# Designing a nanobody against a lipoate-protein ligase

The target was lipoate-protein ligase from Thermoprotei, possibly a single domain of it: MLRKFVFKAKKGLIRVKVDANGTIHEIQITGDFFIYPEEALPLLEKKLIGTPYEKEEVKRAISSFVRENNVQMPFVTEEDFVRAIMGES

The starting nanobody, numbered sequentially like the target, was: QWQLVESGGGLVQAGGSLRLSCTASGFTLSIRPSGWYRQTAGNEREWVAFINSGGDLDYADSVKGRFTISRDNAKNTVYLQMNSLKPEDTAVYYCAAKRLASETKSGNFYYWGQGTPVTVSS

Predicted starting complex, target first:
Amino acid sequence: MLRKFVFKAKKGLIRVKVDANGTIHEIQITGDFFIYPEEALPLLEKKLIGTPYEKEEVKRAISSFVRENNVQMPFVTEEDFVRAIMGES
Amino acid sequence: QWQLVESGGGLVQAGGSLRLSCTASGFTLSIRPSGWYRQTAGNEREWVAFINSGGDLDYADSVKGRFTISRDNAKNTVYLQMNSLKPEDTAVYYCAAKRLASETKSGNFYYWGQGTPVTVSS
Repeated sequence: MLRKFVFKAKKGLIRVKVDANGTIHEIQITGDFFIYPEEALPLLEKKLIGTPYEKEEVKRAISSFVRENNVQMPFVTEEDFVRAIMGES
Repeated sequence: QWQLVESGGGLVQAGGSLRLSCTASGFTLSIRPSGWYRQTAGNEREWVAFINSGGDLDYADSVKGRFTISRDNAKNTVYLQMNSLKPEDTAVYYCAAKRLASETKSGNFYYWGQGTPVTVSS
């Protein structure tokens, strides 16, 4: 099922287009935030493919990715990404 | 053709101030996050200060209270005012701006400047 979300973080905006039926099949993340290294965002999108579409599973995937890749994210937090992907306001 | 052009770098004594400027052409800064990274030899770039499209500001902990980012939308320019400079602020400073999804090309997710060296002597 295809879902589109816009999440307003404290200092940023995250837009998500996610197609999931139990697991994530496709995801695109854009928005008013910065992420470094430059390739981190497409690699995160790729890692999320096949992840169960459940908050704790998405949170775990993002947390391990950020730690393993030394990701820098001005304006937004890991929790902001989790909430955006899950469609929480 | 796009450009990001940095200026204002140089040599300054510890405790001094510098103001960096970054002017964009070929795209608009006010509709995207933009700001500054810095890099010392042998290290990865680290973020310094950023301003988003809504005008919210964010700073690395190491520069909070000393550096101020601002943007002049009419001039399509972002500034970094660096006060109370320390020798550890010595780096090449890079301007960066996020590409919109429609502007992304294979492997190029940001616009980068060429860098402006800043040296802070003790």

All structures and binding effects here came from computation, and none was measured in an experiment.

1. The substitution I51E left predicted affinity about the same. The binder's Ile51, in CDR2, only grazed the target's Phe75, and glutamate did likewise, so the new charge found no partner across the interface. Elsewhere, the binder's Pro33 lost contact with target Phe33. The starting design remained the baseline.

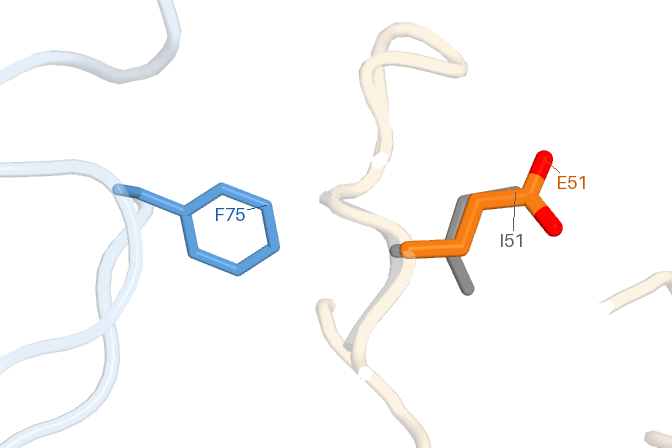
I51E is shown beside target Phe75, with the old side chain in gray, the new one in orange and the target in blue. Throughout, dashed lines are the polar contacts of just the one model drawn; only those that persist from model to model count as bonds in the text.

2. Together, D56N and F109Y were computed to be favorable. In CDR2, Asn56 lay against target Lys11, as the aspartate had, and also reached target Phe75. In CDR3, Tyr109 kept the phenylalanine's packing against target Glu38 and Pro42 and its backbone hydrogen bond to Glu38. The binder's Asn52 also gained a hydrogen bond to the backbone of target Asp32. Neither substitution could be credited alone, and both entered the baseline.

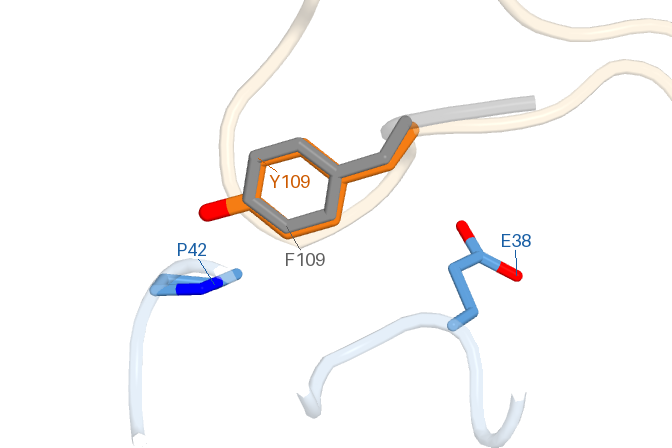
F109Y is shown with target Glu38 and Pro42.

3. With K98F, predicted affinity fell. Lys98, in the binder's CDR3, had hydrogen-bonded to the backbone of target Gly31 and Phe33 while resting against Phe34. Phenylalanine instead touched target Phe33 and Leu41, and several contacts shifted elsewhere. Its ring cannot donate hydrogen bonds to backbone carbonyls, and the new packing probably did not repay that loss. Lysine stayed.

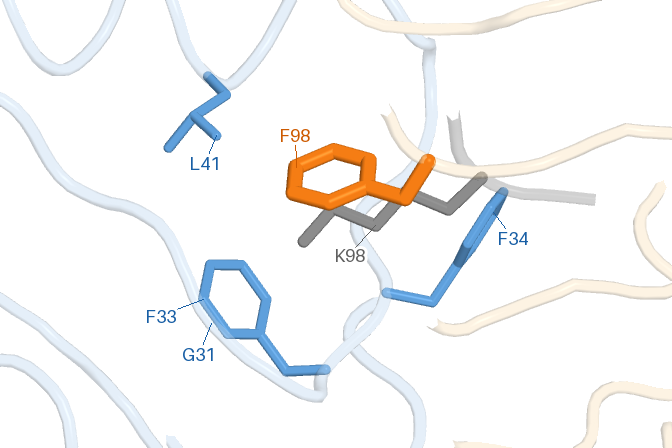
K98F is shown among target Gly31, Phe33, Phe34 and Leu41.

4. Y109L was expected to give a weaker binder than the baseline. Leucine preserved the backbone hydrogen bond and packing with target Glu38 but lost target Pro42, and the binder's Arg45 lost its backbone hydrogen bond to target Gln72. Aromatic rings often stack well against proline, which may explain why both phenylalanine and tyrosine made that contact. Tyr109 was kept.

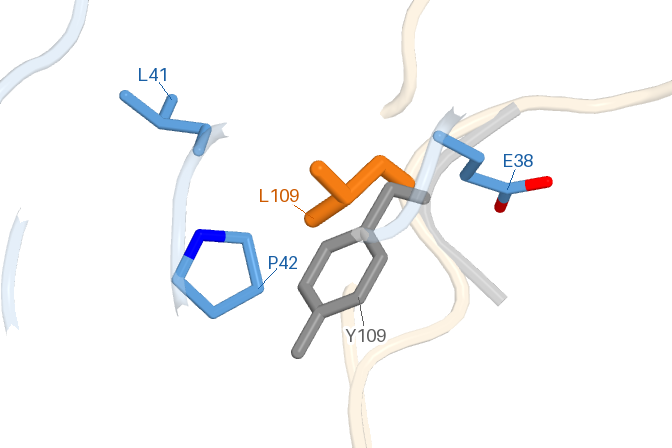
Y109L appears with target Glu38, Leu41 and Pro42.

5. I51M was predicted to destabilize the complex and was dropped. Methionine, like isoleucine, made only glancing contact with target Phe75. The losses were nearby in the binder, where Asn52 gave up its bond to the backbone of target Asp32 and Asn56 no longer touched Phe75. This suggested an indirect effect on how CDR2 sat.

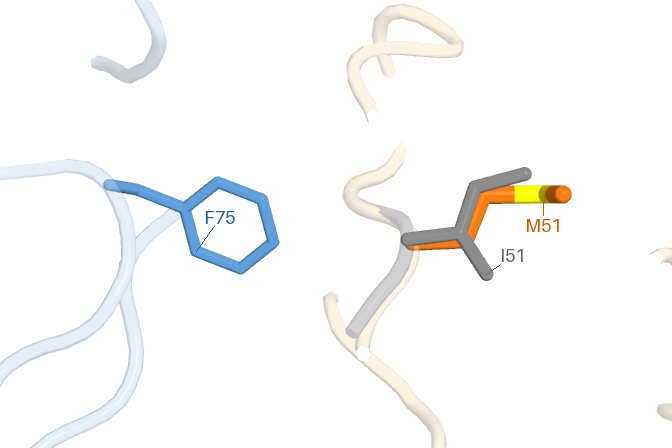
I51M is drawn next to target Phe75.

6. I51D made the design far less likely to bind, by the model. The baseline's Ile51 scarcely reached target Phe75, yet with aspartate there the nanobody could not be placed reliably on the target. The contacts did not explain this, and neither did charge alone, since glutamate had been tolerated in step 1. Ile51 remained.

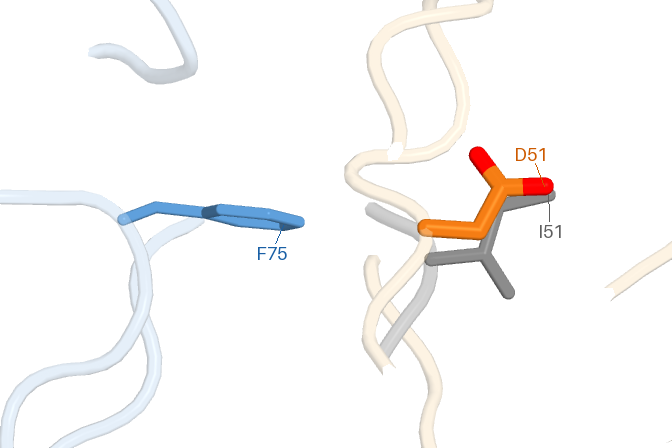
I51D is shown with target Phe75.

7. The pair P33Y and G54H was computed to be strongly unfavorable. In the baseline, Pro33 of CDR1 nestled against target Asp32, Phe33 and Phe34, while Gly54 of CDR2 hydrogen-bonded through its backbone to Asp32. The variant gave no dependable bound structure. Two bulky rings may have crowded this close-fitting region, though either could have been responsible. Both were discarded.

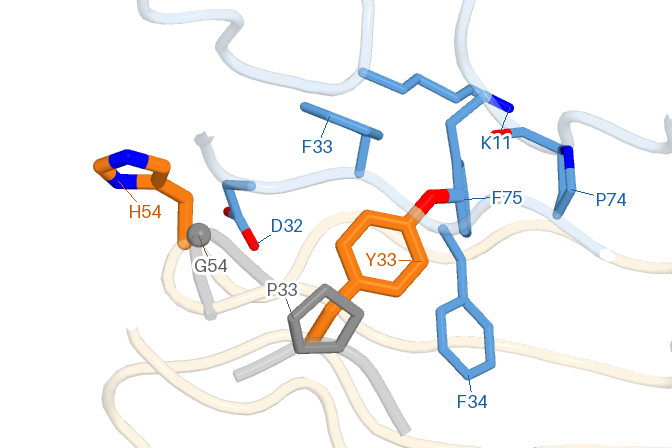
P33Y and G54H are shown with target Lys11, Asp32, Phe33, Phe34, Pro74 and Phe75.

8. Predicted affinity fell sharply with D58Y. Asp58, in the binder's CDR2, had formed a salt bridge with target Lys11, and had both packed against target Phe75 and hydrogen-bonded to its backbone. With tyrosine, the binding arrangement was too uncertain to read. Loss of the negative charge and added bulk were both plausible causes. The baseline kept Asp58.

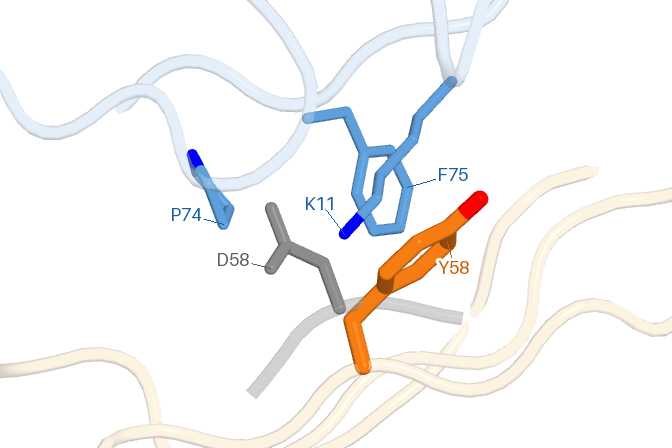
D58Y appears beside target Lys11, Pro74 and Phe75.

9. Y110I was predicted to stabilize the complex. Tyr110, in the binder's CDR3, had touched target Phe34, Ile35 and Glu38 and hydrogen-bonded to the Ile35 backbone. Isoleucine let go of Ile35 but retained the other packing and the backbone hydrogen bond to Glu38. The binder's Arg45 also lost contact with target Tyr36. A compact hydrophobic side chain may have fitted more easily beside Phe34, although the contacts alone did not account for the gain. Ile110 joined the baseline.

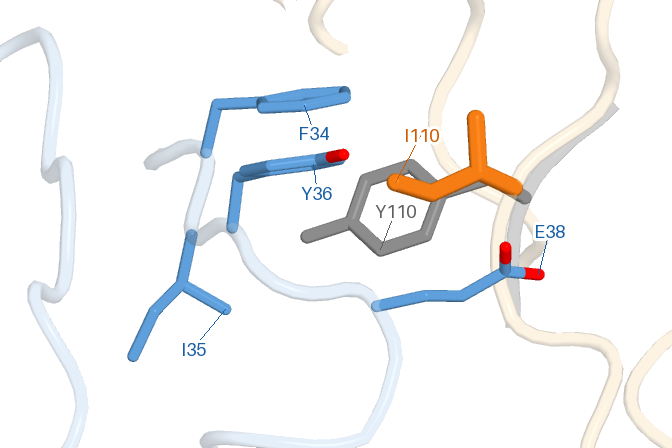
Y110I is shown with target Phe34, Ile35, Tyr36 and Glu38.

10. The design carrying P33T was expected to be a much weaker binder. Threonine hydrogen-bonded to target Asp32 and touched Phe34 and Phe75, but lost proline's packing against target Asp32 and Phe33. The binder's Asn52 and Asn56 also lost bonds to the target backbone at Asp32 and Lys11, respectively. Proline's rigid ring probably supported a fit that a new hydrogen bond could not replace, and Pro33 stayed.

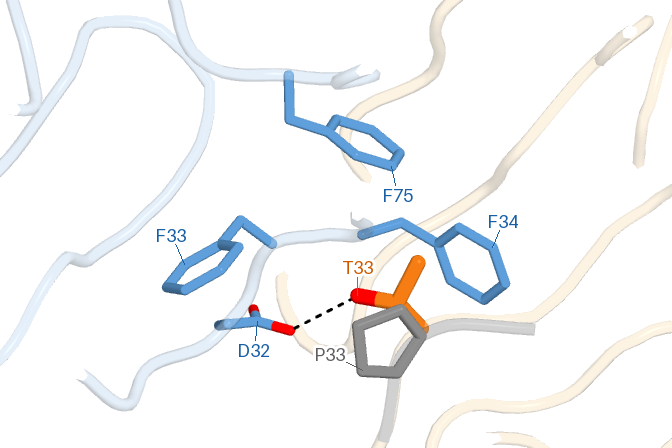
P33T is drawn with target Asp32, Phe33, Phe34 and Phe75.

11. With F50G, predicted affinity rose. Phe50, in the binder's CDR2, had pressed against target Phe34, Pro74 and Phe75, whereas glycine merely brushed Phe75. However, the binder's framework Trp47 now reached Phe34 and Phe75, giving up its packing against target Gln72. The binder's Arg45 also regained target Tyr36, while its Leu57 lost a backbone bond to target Lys11. Removing one ring apparently let a larger neighbor cover the same hydrophobic patch. Gly50 was carried forward.

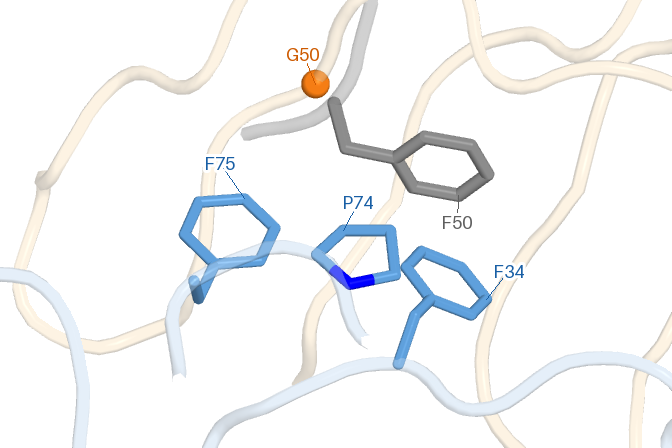
F50G is shown facing target Phe34, Pro74 and Phe75.

12. Combining D58A with I110Y was predicted to destabilize the complex severely. Ala58 kept contact with target Phe75 but lost Pro74 and the Lys11 salt bridge. Tyr110 recovered its bond to the backbone of target Ile35 but lost its own backbone bond to Glu38. The binder's Trp47 came off target Phe34 and Phe75, and its Lys98 came off Phe34. The damage could not be divided between the substitutions, and neither was kept.

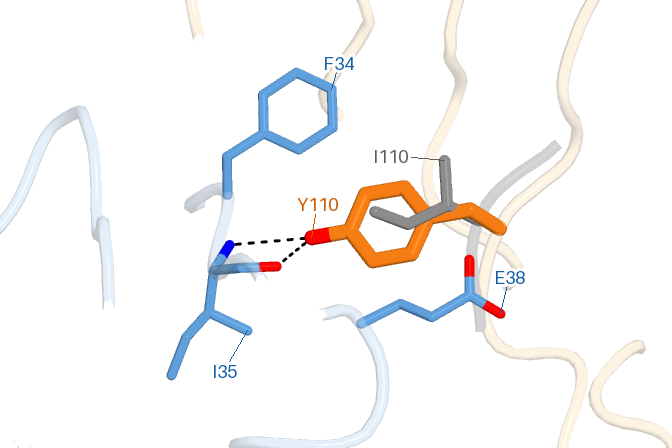
I110Y is shown with target Phe34, Ile35 and Glu38.

13. N56Y was computed to be roughly neutral. The binder's Asn56 had touched target Lys11 and Phe75 and hydrogen-bonded to the Lys11 backbone. Tyrosine kept only the packing against Lys11, but the neighboring binder residue Leu57 regained its backbone bond to that lysine, perhaps compensating. The baseline was unchanged.

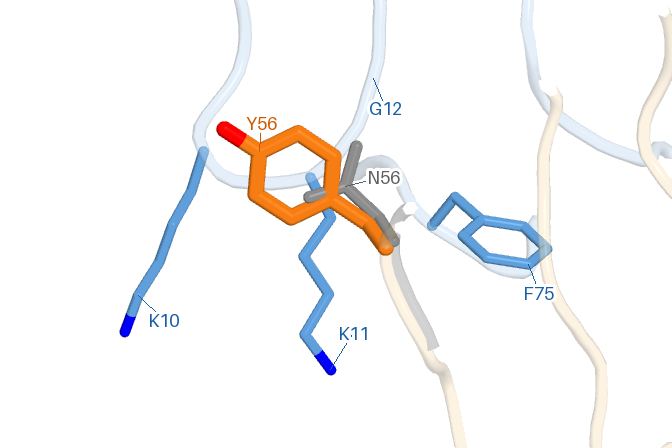
N56Y appears with target Lys10, Lys11, Gly12 and Phe75.

14. By the model, N52L left the nanobody much less likely to bind. Asn52, in CDR2, had hydrogen-bonded to the side chain of target Asp32 and to the backbone of both Asp32 and Lys11. Leucine, similar in size but nonpolar, still packed against target Asp32 and Phe75 yet made none of those bonds. Other contacts shifted too, but stranding these polar groups was the likeliest cost. Asn52 was retained.

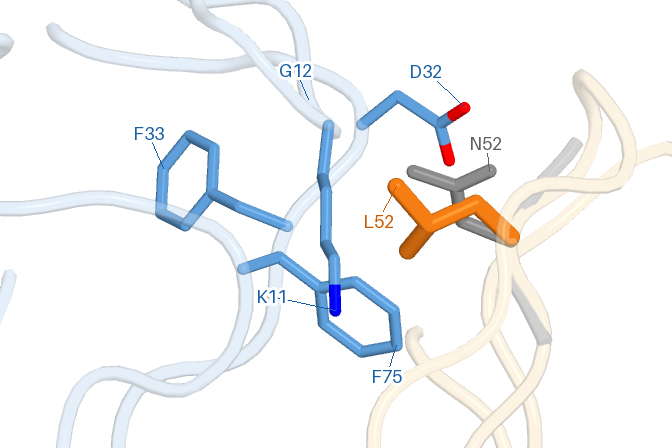
N52L is shown among target Lys11, Gly12, Asp32, Phe33 and Phe75.

15. N52T lowered predicted affinity, though less than leucine had. Threonine kept the packing and a hydrogen bond to the side chain of target Asp32, but lost asparagine's bonds to the target backbone. The binder's Asn56 also lost its bond to target Lys11, and its Asp58 lost target Pro74. The order of asparagine, threonine and then leucine suggested that hydrogen bonding mattered most here. Asn52 again stayed.

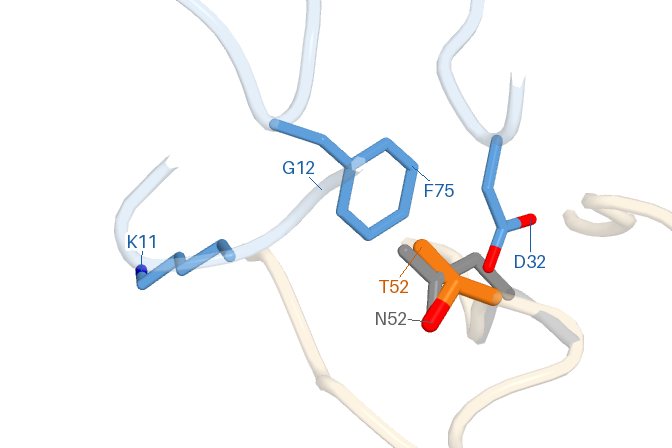
N52T is drawn with target Lys11, Gly12, Asp32 and Phe75.

16. D58E together with I110Y was computed to be highly unfavorable, and the baseline held. Glu58 preserved the salt bridge to target Lys11 and the packing against Pro74 and Phe75. Tyr110 kept isoleucine's contacts and added a bond to the backbone of target Ile35. The binder's Leu57 regained its bond to Lys11, while its Lys98 lost target Phe34. These modest changes did not explain so large a drop. Step 9 cast suspicion on tyrosine, but the longer acid may also have contributed.

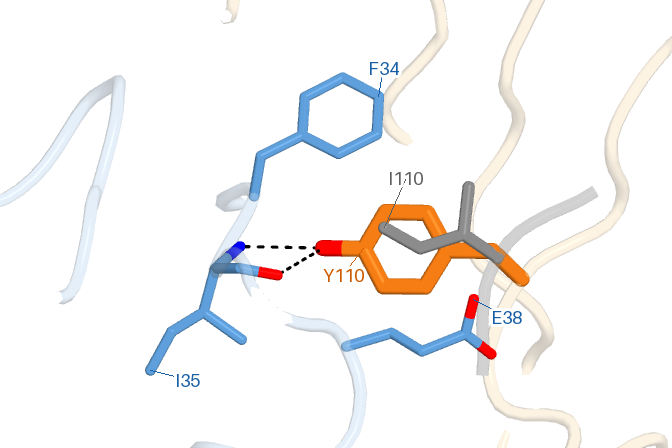
I110Y appears beside target Phe34, Ile35 and Glu38.

The best design was the baseline reached in step 11, carrying F50G, D56N, F109Y and Y110I. It was expected to be a much stronger binder than the starting nanobody, and its interface was modelled with confidence.

Its sequence was: QWQLVESGGGLVQAGGSLRLSCTASGFTLSIRPSGWYRQTAGNEREWVAGINSGGNLDYADSVKGRFTISRDNAKNTVYLQMNSLKPEDTAVYYCAAKRLASETKSGNYIYWGQGTPVTVSS

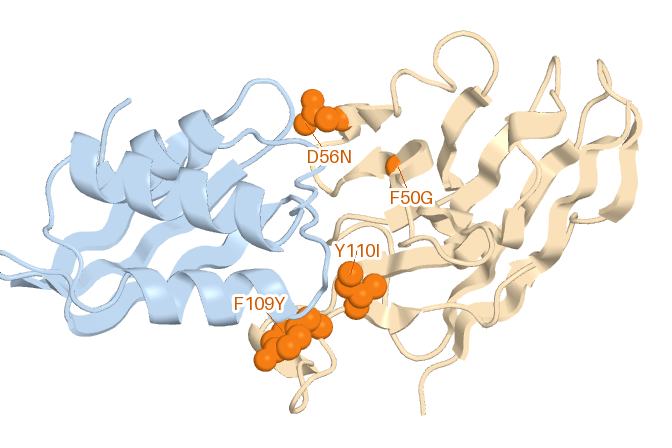
The whole final complex is shown with the target in pale blue, the binder in pale orange and the side chains that differ from the start as orange spheres.

The predictions favored a binder that met the target's Lys11 and Asp32 with short polar side chains. Asn52 supplied a hydrogen-bond network, supported by Ser53, Asn56 and the Gly54 backbone, while Asp58 paired with the lysine. Along the target's stretch from Gly31 to Phe34, they favored a rigid proline at binder position 33 and a hydrogen-bond-donating lysine at 98.

The target's hydrophobic patch of Phe34, Pro74 and Phe75 was best covered by the binder's Trp47, with glycine at 50 apparently making room. Near target Glu38 and Pro42, the preferred combination was an aromatic ring at binder position 109 and isoleucine at 110. The framework's Tyr37, Arg45 and Trp112 lay against target Tyr36, although they were never varied.

The predictions argued against replacing the binder's Pro33, Asn52 or Lys98, against leucine at 109, and against methionine or aspartate at 51, despite that position's slight contact. Every variant lacking Asp58 was also predicted to bind far more weakly, though only tyrosine was tested there alone.